# Fitting a minibinder to a DUF1844 protein

How can a small helical protein cover exposed methionines and leucines while accommodating the polar groups, charges and proline-containing loop around them? This site on a bacterial DUF1844 domain-containing protein poses that problem for an 81-residue minibinder.

Target sequence: MNETTTPEFDKHDQSLMMLALNLQTGALVQLGKLADPQSGQMRRDLEGARLSIDLLDMLKAKTKGNAHPEVAGLLSRAAMDLKLNYMDELKKERQEAAPAADAEAAPDPAPDPASDPASDEGGSPS

Starting binder: MSPAEKVIMQHLRMVAKQIKKEAKKNPGKALAEFDAYSRVYLGMLKKAAGAKSLKPFLREIKRLRREVKRAERRARRRRRR

This is the structural model for those sequences.
């Protein structure tokens, strides 16, 4: 959402956003989506990723009503996207370790982000 | 460019700097790592800026990519010595 009159983006909003980006990219490394820049290796550390997601949720909760709307939006999107990625990686880990057990618990543990219903004619779903 | 978008790009610049530093040890992977990070950051910018205003971000990403490529080539030269 672009607004022409946005609240002032102060130094604490900048710092909070930098911290959130660090947590998000760090979680993506721990989910195996990005290489670790310190070692150049791809690895999964699902416990570490979960902690990073929890920290993003904590920042969202503790800054509620006190962060620039764009920063609050980043916190929410990052936490949601990472939770979906985490659930997918957890499902893959179960399949690697015990495929038969995972087959019995097939339902997706997290709902998808809201899918726009089809809005045909001049507007494919956005 | 919104202040939030500027912070996102600032963070990518910091990541590029770290990748260039790492290229001294692992020159064959620096560009691939940067490209993977760039895709993530473009995704964040698309959600913040909408598809219509990605040009300045793509231009800056191209500039950073050249810097990473240059650092990778320099590191490879040192290994060939």
């Amino acid at each position: 959402m672009n607004e022409t009159t946005t609240p002032e983006f102060d130094k604490h909003d900048q710092s909070l956003m930098m911290l959130a980006l660090n947590l998000q990219t760090g979680a993506l490394v721990q989910l195996g989506k990005l290489a670790d820049p310190q070692s150049g290796q791809m690895r999964r550390d699902l416990e570490g990723a979960r902690l990073s997601i929890d920290l993003l949720d904590m920042l969202k909760a503790k800054t509620k009503g006190n962060a620039h709307p764009e920063v609050a939006g980043l916190l929410s999107r990052a936490a949601m996207d990472l939770k979906l990625n985490y659930m997918d990686e957890l499902k893959k880990e179960r399949q690697e370790a015990a495929p038969a057990a995972d087959a019995e618990a097939a339902p997706d543990p997290a709902p998808d982000p809201a899918s726009d219903p089809a809005s045909d004619e001049g507007g494919s779903p956005s | 460019m919104s202040p939030a978008e500027k912070v996102i790009m600032q963070h990518l610049r910091m990541v590029a700097k770290q990748i260039k530093k790492e290229a001294k040890k692992n020159p064959g992977k620096a560009l691939a790592e940067f490209d993977a990070y760039s895709r993530v950051y473009l995704g964040m910018l698309k959600k913040a800026a909408g598809a219509k205003s990605l040009k300045p971000f793509l231009r800056e990403i191209k500039r950073l990519r050249r810097e990473v490529k240059r650092a990778e080539r320099r590191a490879r030269r040192r290994r060939r010595r």

All structures and outcomes here are predictions, with no affinity measurements behind them. Every mutation is in the binder, and each mutant is built from and compared with the reference, the best design so far.

## p.Glu22Leu and p.Lys47Asp

Binder Glu22, on helix 1, grazes the target's Pro37–Gly40 loop, while Lys47, on helix 2, lies against target Arg77. What do leucine and aspartate do here?

The mutant ranks higher and becomes the reference. Leu22 rests on target Ser39, and Asp47 forms a salt bridge with Arg77. Turning repulsion into attraction plausibly helps, though neither mutation is tested alone.

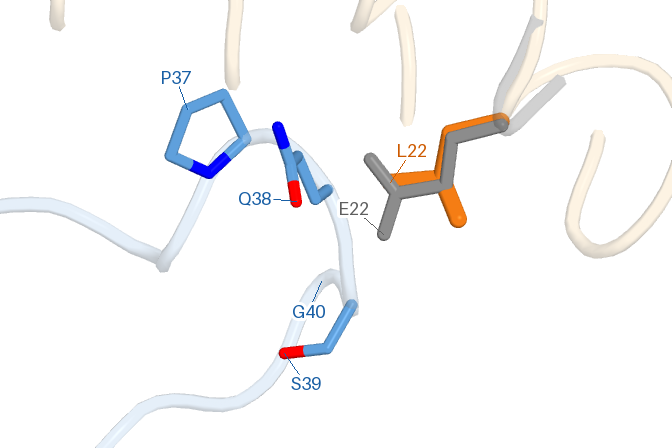
p.Glu22Leu beside target Pro37–Gly40, with the old side chain overlaid in gray, the new in orange and target residues in blue. Dashes in these pictures mark polar contacts in a single prediction; the description keeps to bonds found in a majority of the models.

## p.Ile8Val, p.His11Phe, p.Tyr37Lys and p.Met44Glu

Binder Ile8 touches target Met17, and Met44 meets target Leu21 and Leu74. His11 hydrogen-bonds to target Asn22, and Tyr37 to the target's Ala35 backbone. How does replacing all four fare?

Predicted binding weakens greatly, and no reliable pose emerges. Lost hydrogen bonds and new charges beside nonpolar surface are possible causes.

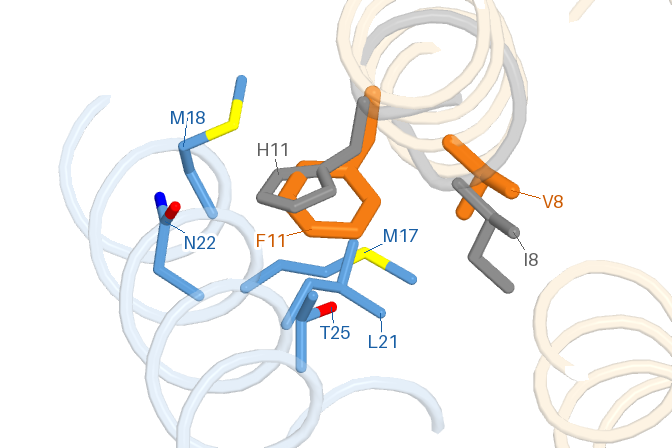
p.His11Phe and p.Ile8Val near target Met17, Met18, Leu21 and Asn22.

## p.Ile19Phe, p.Ala36Leu, p.Tyr37His and p.Val40Ile

Binder Ile19 and Tyr37 touch target Pro37. Tyr37 and Val40 also cover target Leu34, which Ala36 only brushes. What follows from reshaping this cluster?

It ranks far lower. Leu36 reaches Leu34, but Ile40 leaves it, Phe19 loses steady contact, and His37 gives up Pro37 and the hydrogen bond to target Ala35. Binder Glu33 picks up that bond, apparently without compensating.

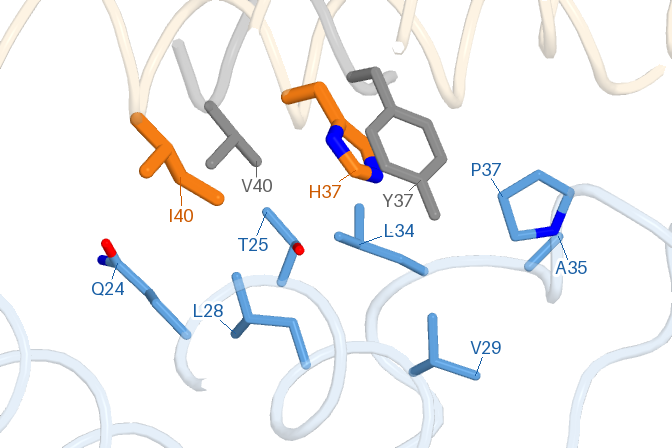
p.Tyr37His and p.Val40Ile near target Leu28, Leu34, Ala35 and Pro37.

## p.His11Asn, p.Leu22Tyr and p.Arg73Lys

Binder His11 sits against target Met18 and Leu21 while bonding to Asn22. Leu22 touches target Ser39, and Arg73, on helix 3, has no lasting contact. Where does this mutant rank?

It falls far below the reference. Tyr22 adds target Gly40, but Asn11 retains only Leu21, suggesting that histidine's packing and hydrogen bond are missed.

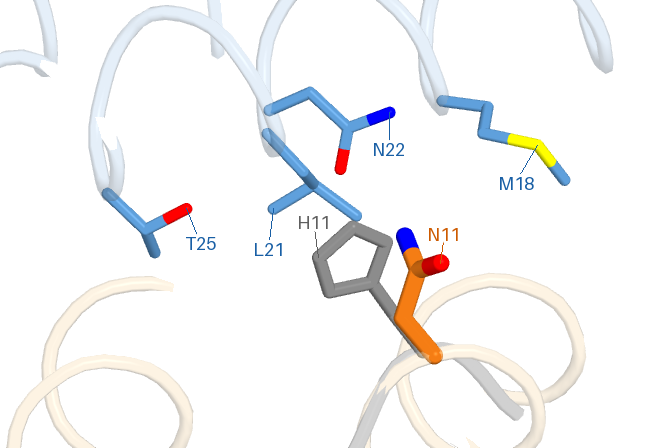
p.His11Asn near target Met18, Leu21 and Asn22.

## p.Ala4Lys, p.His11Glu, p.Gln18Thr and p.Arg73Lys

Binder Ala4 nestles among target Phe9, Met17 and Glu70, His11 bonds to target Asn22, and Gln18 meets target Pro37 and Gln38. With Arg73 again changing away from the interface, what happens?

The set is predicted to weaken binding sharply. Thr18 keeps its contacts, but Lys4 loses Phe9 and Glu11 holds only target Leu21. Charges probably suit this largely nonpolar stretch poorly.

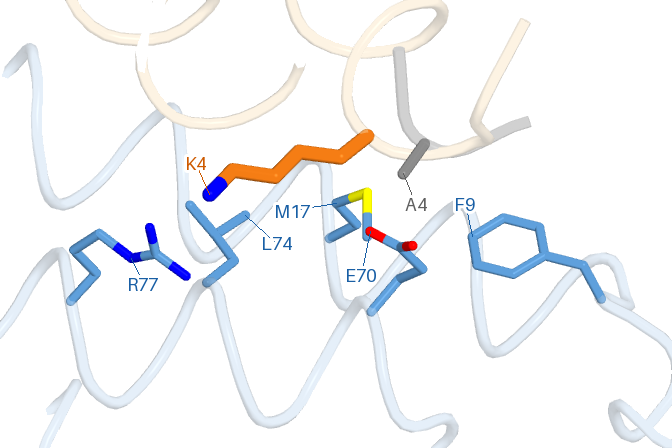
p.Ala4Lys near target Phe9, Met17 and Glu70.

## p.Ile8Leu, p.Val15Ile, p.Met44Ile and p.Lys46Tyr

Binder Ile8 touches target Met17, Val15 skims target Pro37, Met44 meets target Leu21 and Leu74, and Lys46 has no steady partner. How do their replacements compare?

They rank higher, and all four carry forward. Leu8 now covers Leu21, Ile15 reaches Pro37, and Ile44 moves to target Gln24, while Tyr46 stays off the interface. Better shape matching may explain the gain.

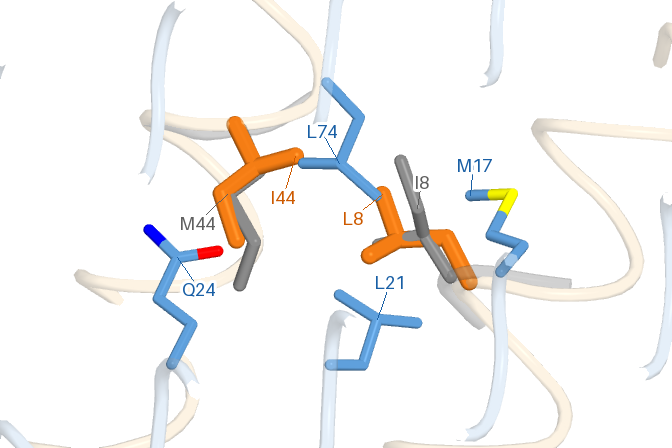
p.Met44Ile and p.Ile8Leu near target Met17, Leu21, Gln24 and Leu74.

## p.Ser2Trp, p.His11Leu, p.Gln18Glu and p.Leu22Thr

Binder Ser2 and His11 hydrogen-bond to target Glu70 and Asn22 respectively, while binder Gln18 and Leu22 line the target loop. What comes of exchanging them?

The ranking drops steeply. Trp2 hardly reaches Glu70, Glu18 and Thr22 each touch just one loop residue, and Leu11 covers target Met18 and Leu21 without bonding to Asn22. New hydrogen bonds elsewhere seem not to replace the two lost.

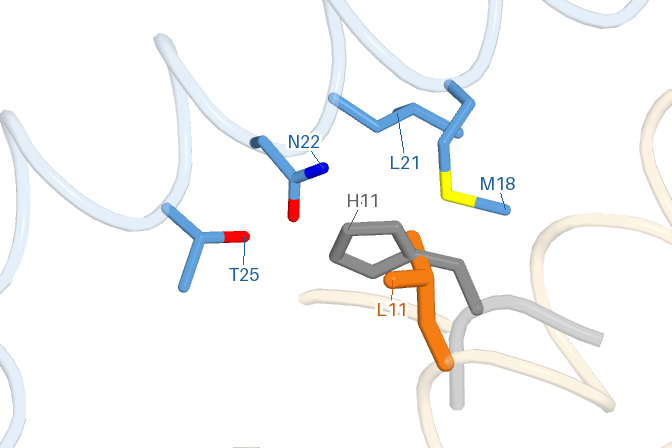
p.His11Leu near target Met18, Leu21 and Asn22.

## p.Gln10Tyr and p.Gln18Ile

Binder Gln10 grazes target Met18, and Gln18 rests on target Pro37 and Gln38. How do more hydrophobic side chains fare?

Predicted binding is much weaker, although Tyr10 engages Met18 and Ile18 keeps both partners. Neighboring binder residues His11, Met14 and Ile15 each lose some packing, but the contacts do not clearly explain so large a drop.

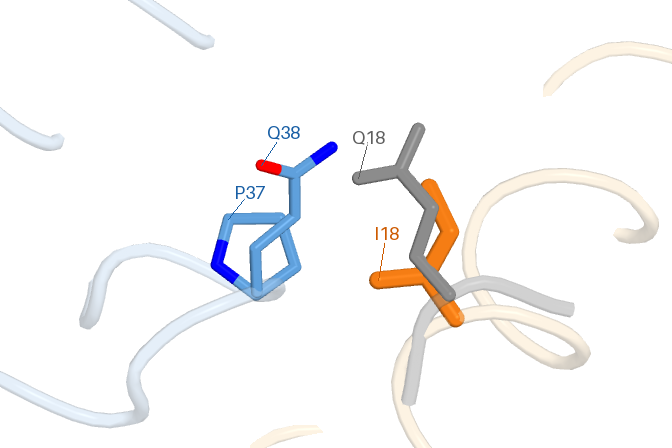
p.Gln18Ile near target Pro37 and Gln38.

## p.Pro3Phe, p.Leu22Asn, p.Asp47Lys and p.Ala48Val

Binder Pro3 lies on target Phe9, and Leu22 on target Ser39 and Gly40. Asp47 sits by target Arg77 and Asp81, with Ala48 brushing Arg77. What does this combination do?

It ranks much lower despite new interactions: Phe3's backbone bonds to target Glu70, binder Asn22 bonds to the loop backbone, Lys47 pairs with Asp81, and Val48 reaches target Leu74. Binder positions 3, 4 and 7 all lose Phe9, which may outweigh those gains.

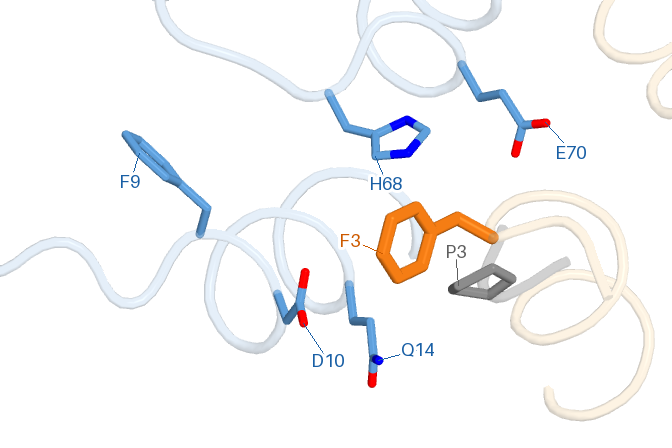
p.Pro3Phe near target Phe9, Gln14 and Glu70.

## p.His11Phe, p.Tyr37Lys, p.Asp47Ile and p.Arg65Tyr

Binder His11 and Tyr37 bond to target Asn22 and Ala35, Asp47 touches target Arg77, and Arg65 lacks steady contact. How does the interface respond?

The mutant ranks far lower and cannot be placed with confidence. Both mutants combining Phe11 with Lys37 behave this way, casting suspicion on the pair without separating their effects.

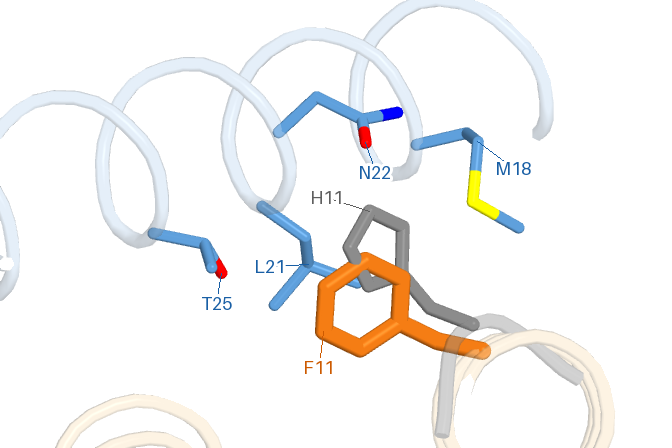
p.His11Phe near target Met18, Leu21 and Asn22.

## p.Gln18Ile, p.Lys25Glu and p.Ala48Asp

Binder Gln18 contacts target Pro37 and Gln38, Lys25 skims Gln38, and Ala48 skims target Arg77. What do an isoleucine and two acids bring?

They are predicted to weaken binding greatly, leaving no dependable pose to interpret. Ile18 appears in another poor mutant, but never alone.

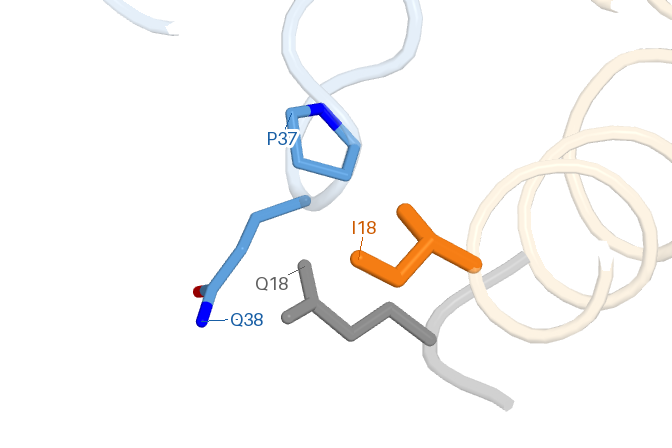
p.Gln18Ile beside target Pro37 and Gln38.

## p.His11Asn and p.Asp47Lys

Binder His11 contacts target Met18, Leu21 and Asn22, while Asp47 touches target Arg77 near the like-charged Asp81. Which way does this pair move the ranking?

The mutant ranks lower. Asn11 keeps the Asn22 hydrogen bond this time but loses Met18, and Lys47 forms a salt bridge with Asp81. Reduced packing, or a positive charge beside Arg77, could be responsible.

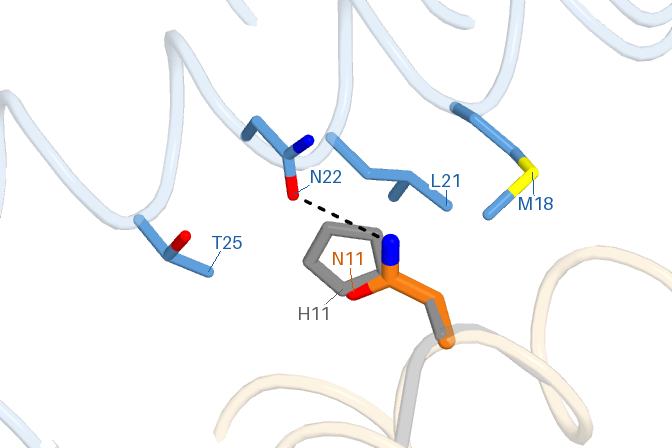
p.His11Asn beside target Met18, Leu21 and Asn22.

## p.Pro3Leu, p.His11Ile and p.Lys29Asp

Binder Pro3 touches target Phe9, His11 bonds to target Asn22, and Lys29, in a loop, grazes target Gly40. What results from replacing them?

Much weaker binding is predicted, with no trustworthy pose. Isoleucine's side chain cannot hydrogen-bond, which offers one possible explanation.

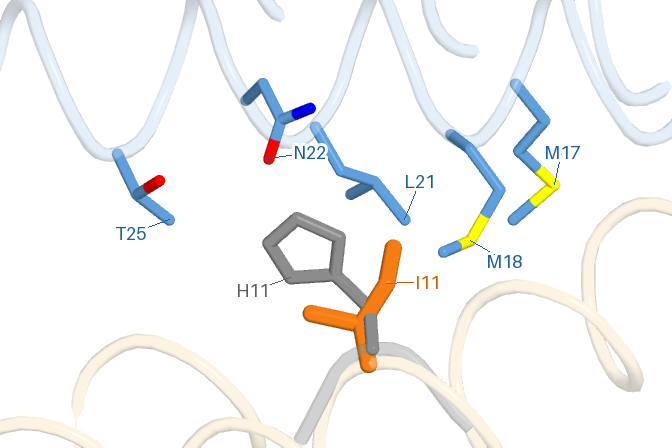
p.His11Ile laid onto the earlier pose near target Met18, Leu21 and Asn22.

## p.Ala36Phe and p.Tyr37Ile

Binder Ala36 brushes target Leu34, while Tyr37 spans target Thr25, Leu34 and Pro37 and bonds to Ala35. What if the aromatic ring moves one position earlier?

The design ranks far lower, and its pose shifts. Phe36 finds target Leu28 and Lys33, but Ile37 keeps only Leu34. Tyrosine's reach and hydrogen bond probably help position the binder.

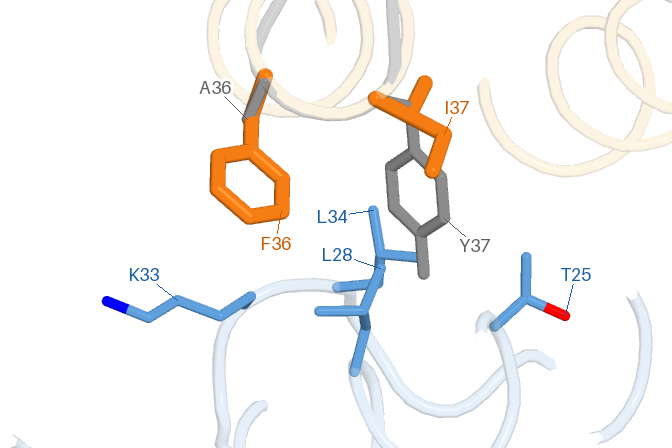
p.Tyr37Ile and p.Ala36Phe near target Leu28, Lys33 and Leu34, with the old binder overlaid.

## p.Met14Gln, p.Glu33Val and p.Ala48Met

Binder Met14 rests on target Met18, Glu33 meets target Ala35, and Ala48 grazes target Arg77. How does this trio fare?

It is predicted to strengthen binding and becomes the reference. Val33 keeps Ala35, binder Gln14 barely reaches Met18, and Met48 skims target Met17 and Glu70. These contacts leave the gain unexplained.

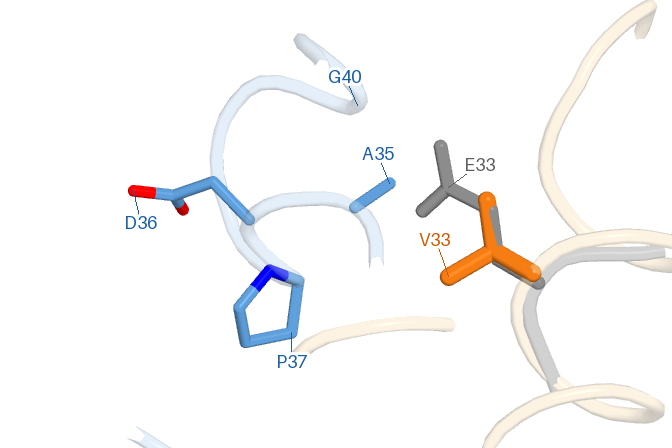
p.Glu33Val near target Ala35, Asp36 and Pro37.

## p.Gln18Arg and p.Tyr37Trp

Binder Gln18 touches target Pro37 and Gln38, while Tyr37 covers target Leu34 and Pro37 and bonds to Ala35. What do larger side chains change?

The ranking is essentially unchanged, so the reference stays. Arg18 keeps both partners. Trp37 preserves the backbone bond, presumably through its indole NH, and adds target Thr25 and Val29, with no net benefit for the pair.

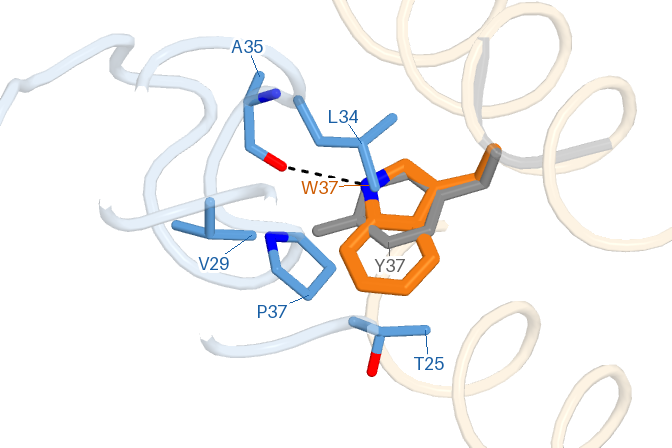
p.Tyr37Trp near target Thr25, Val29, Leu34, Ala35 and Pro37, with the old binder overlaid.

## What this target wants from a binder

The best design ranks far above the start. It carries p.Ile8Leu, p.Met14Gln, p.Val15Ile, p.Glu22Leu, p.Glu33Val, p.Met44Ile, p.Lys46Tyr, p.Lys47Asp and p.Ala48Met.

Final binder: MSPAEKVLMQHLRQIAKQIKKLAKKNPGKALAVFDAYSRVYLGILYDMAGAKSLKPFLREIKRLRREVKRAERRARRRRRR

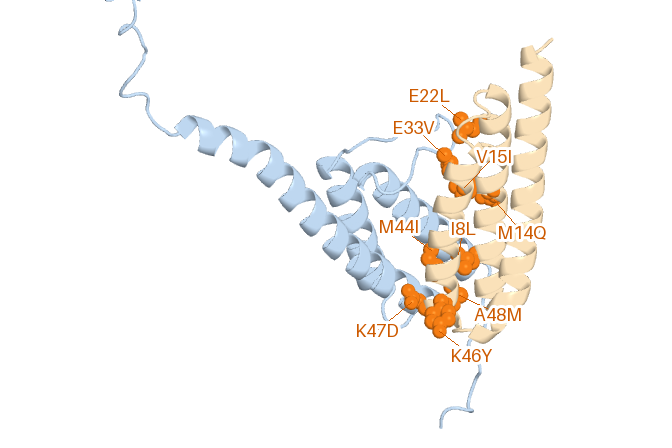
The final complex, with the target pale blue, the binder pale orange and side chains that differ from the start as orange spheres.

The predictions favor two binder rings that both pack and hydrogen-bond: histidine at 11, against target Met18, Leu21 and Asn22, and tyrosine or perhaps tryptophan at 37, against target Leu34, Ala35 and Pro37. They also favor compact Pro3, Ala4 and Val7 around target Phe9, aliphatic side chains at binder positions 8, 22, 40 and 44, glutamine or arginine at 18 along the target loop, and aspartate at 47 facing target Arg77.

They disfavor replacing His11, putting histidine, lysine or isoleucine at 37, uncovering target Phe9, and adding charge against the nonpolar patch. Because the mutations always come in groups, each of these preferences remains an inference.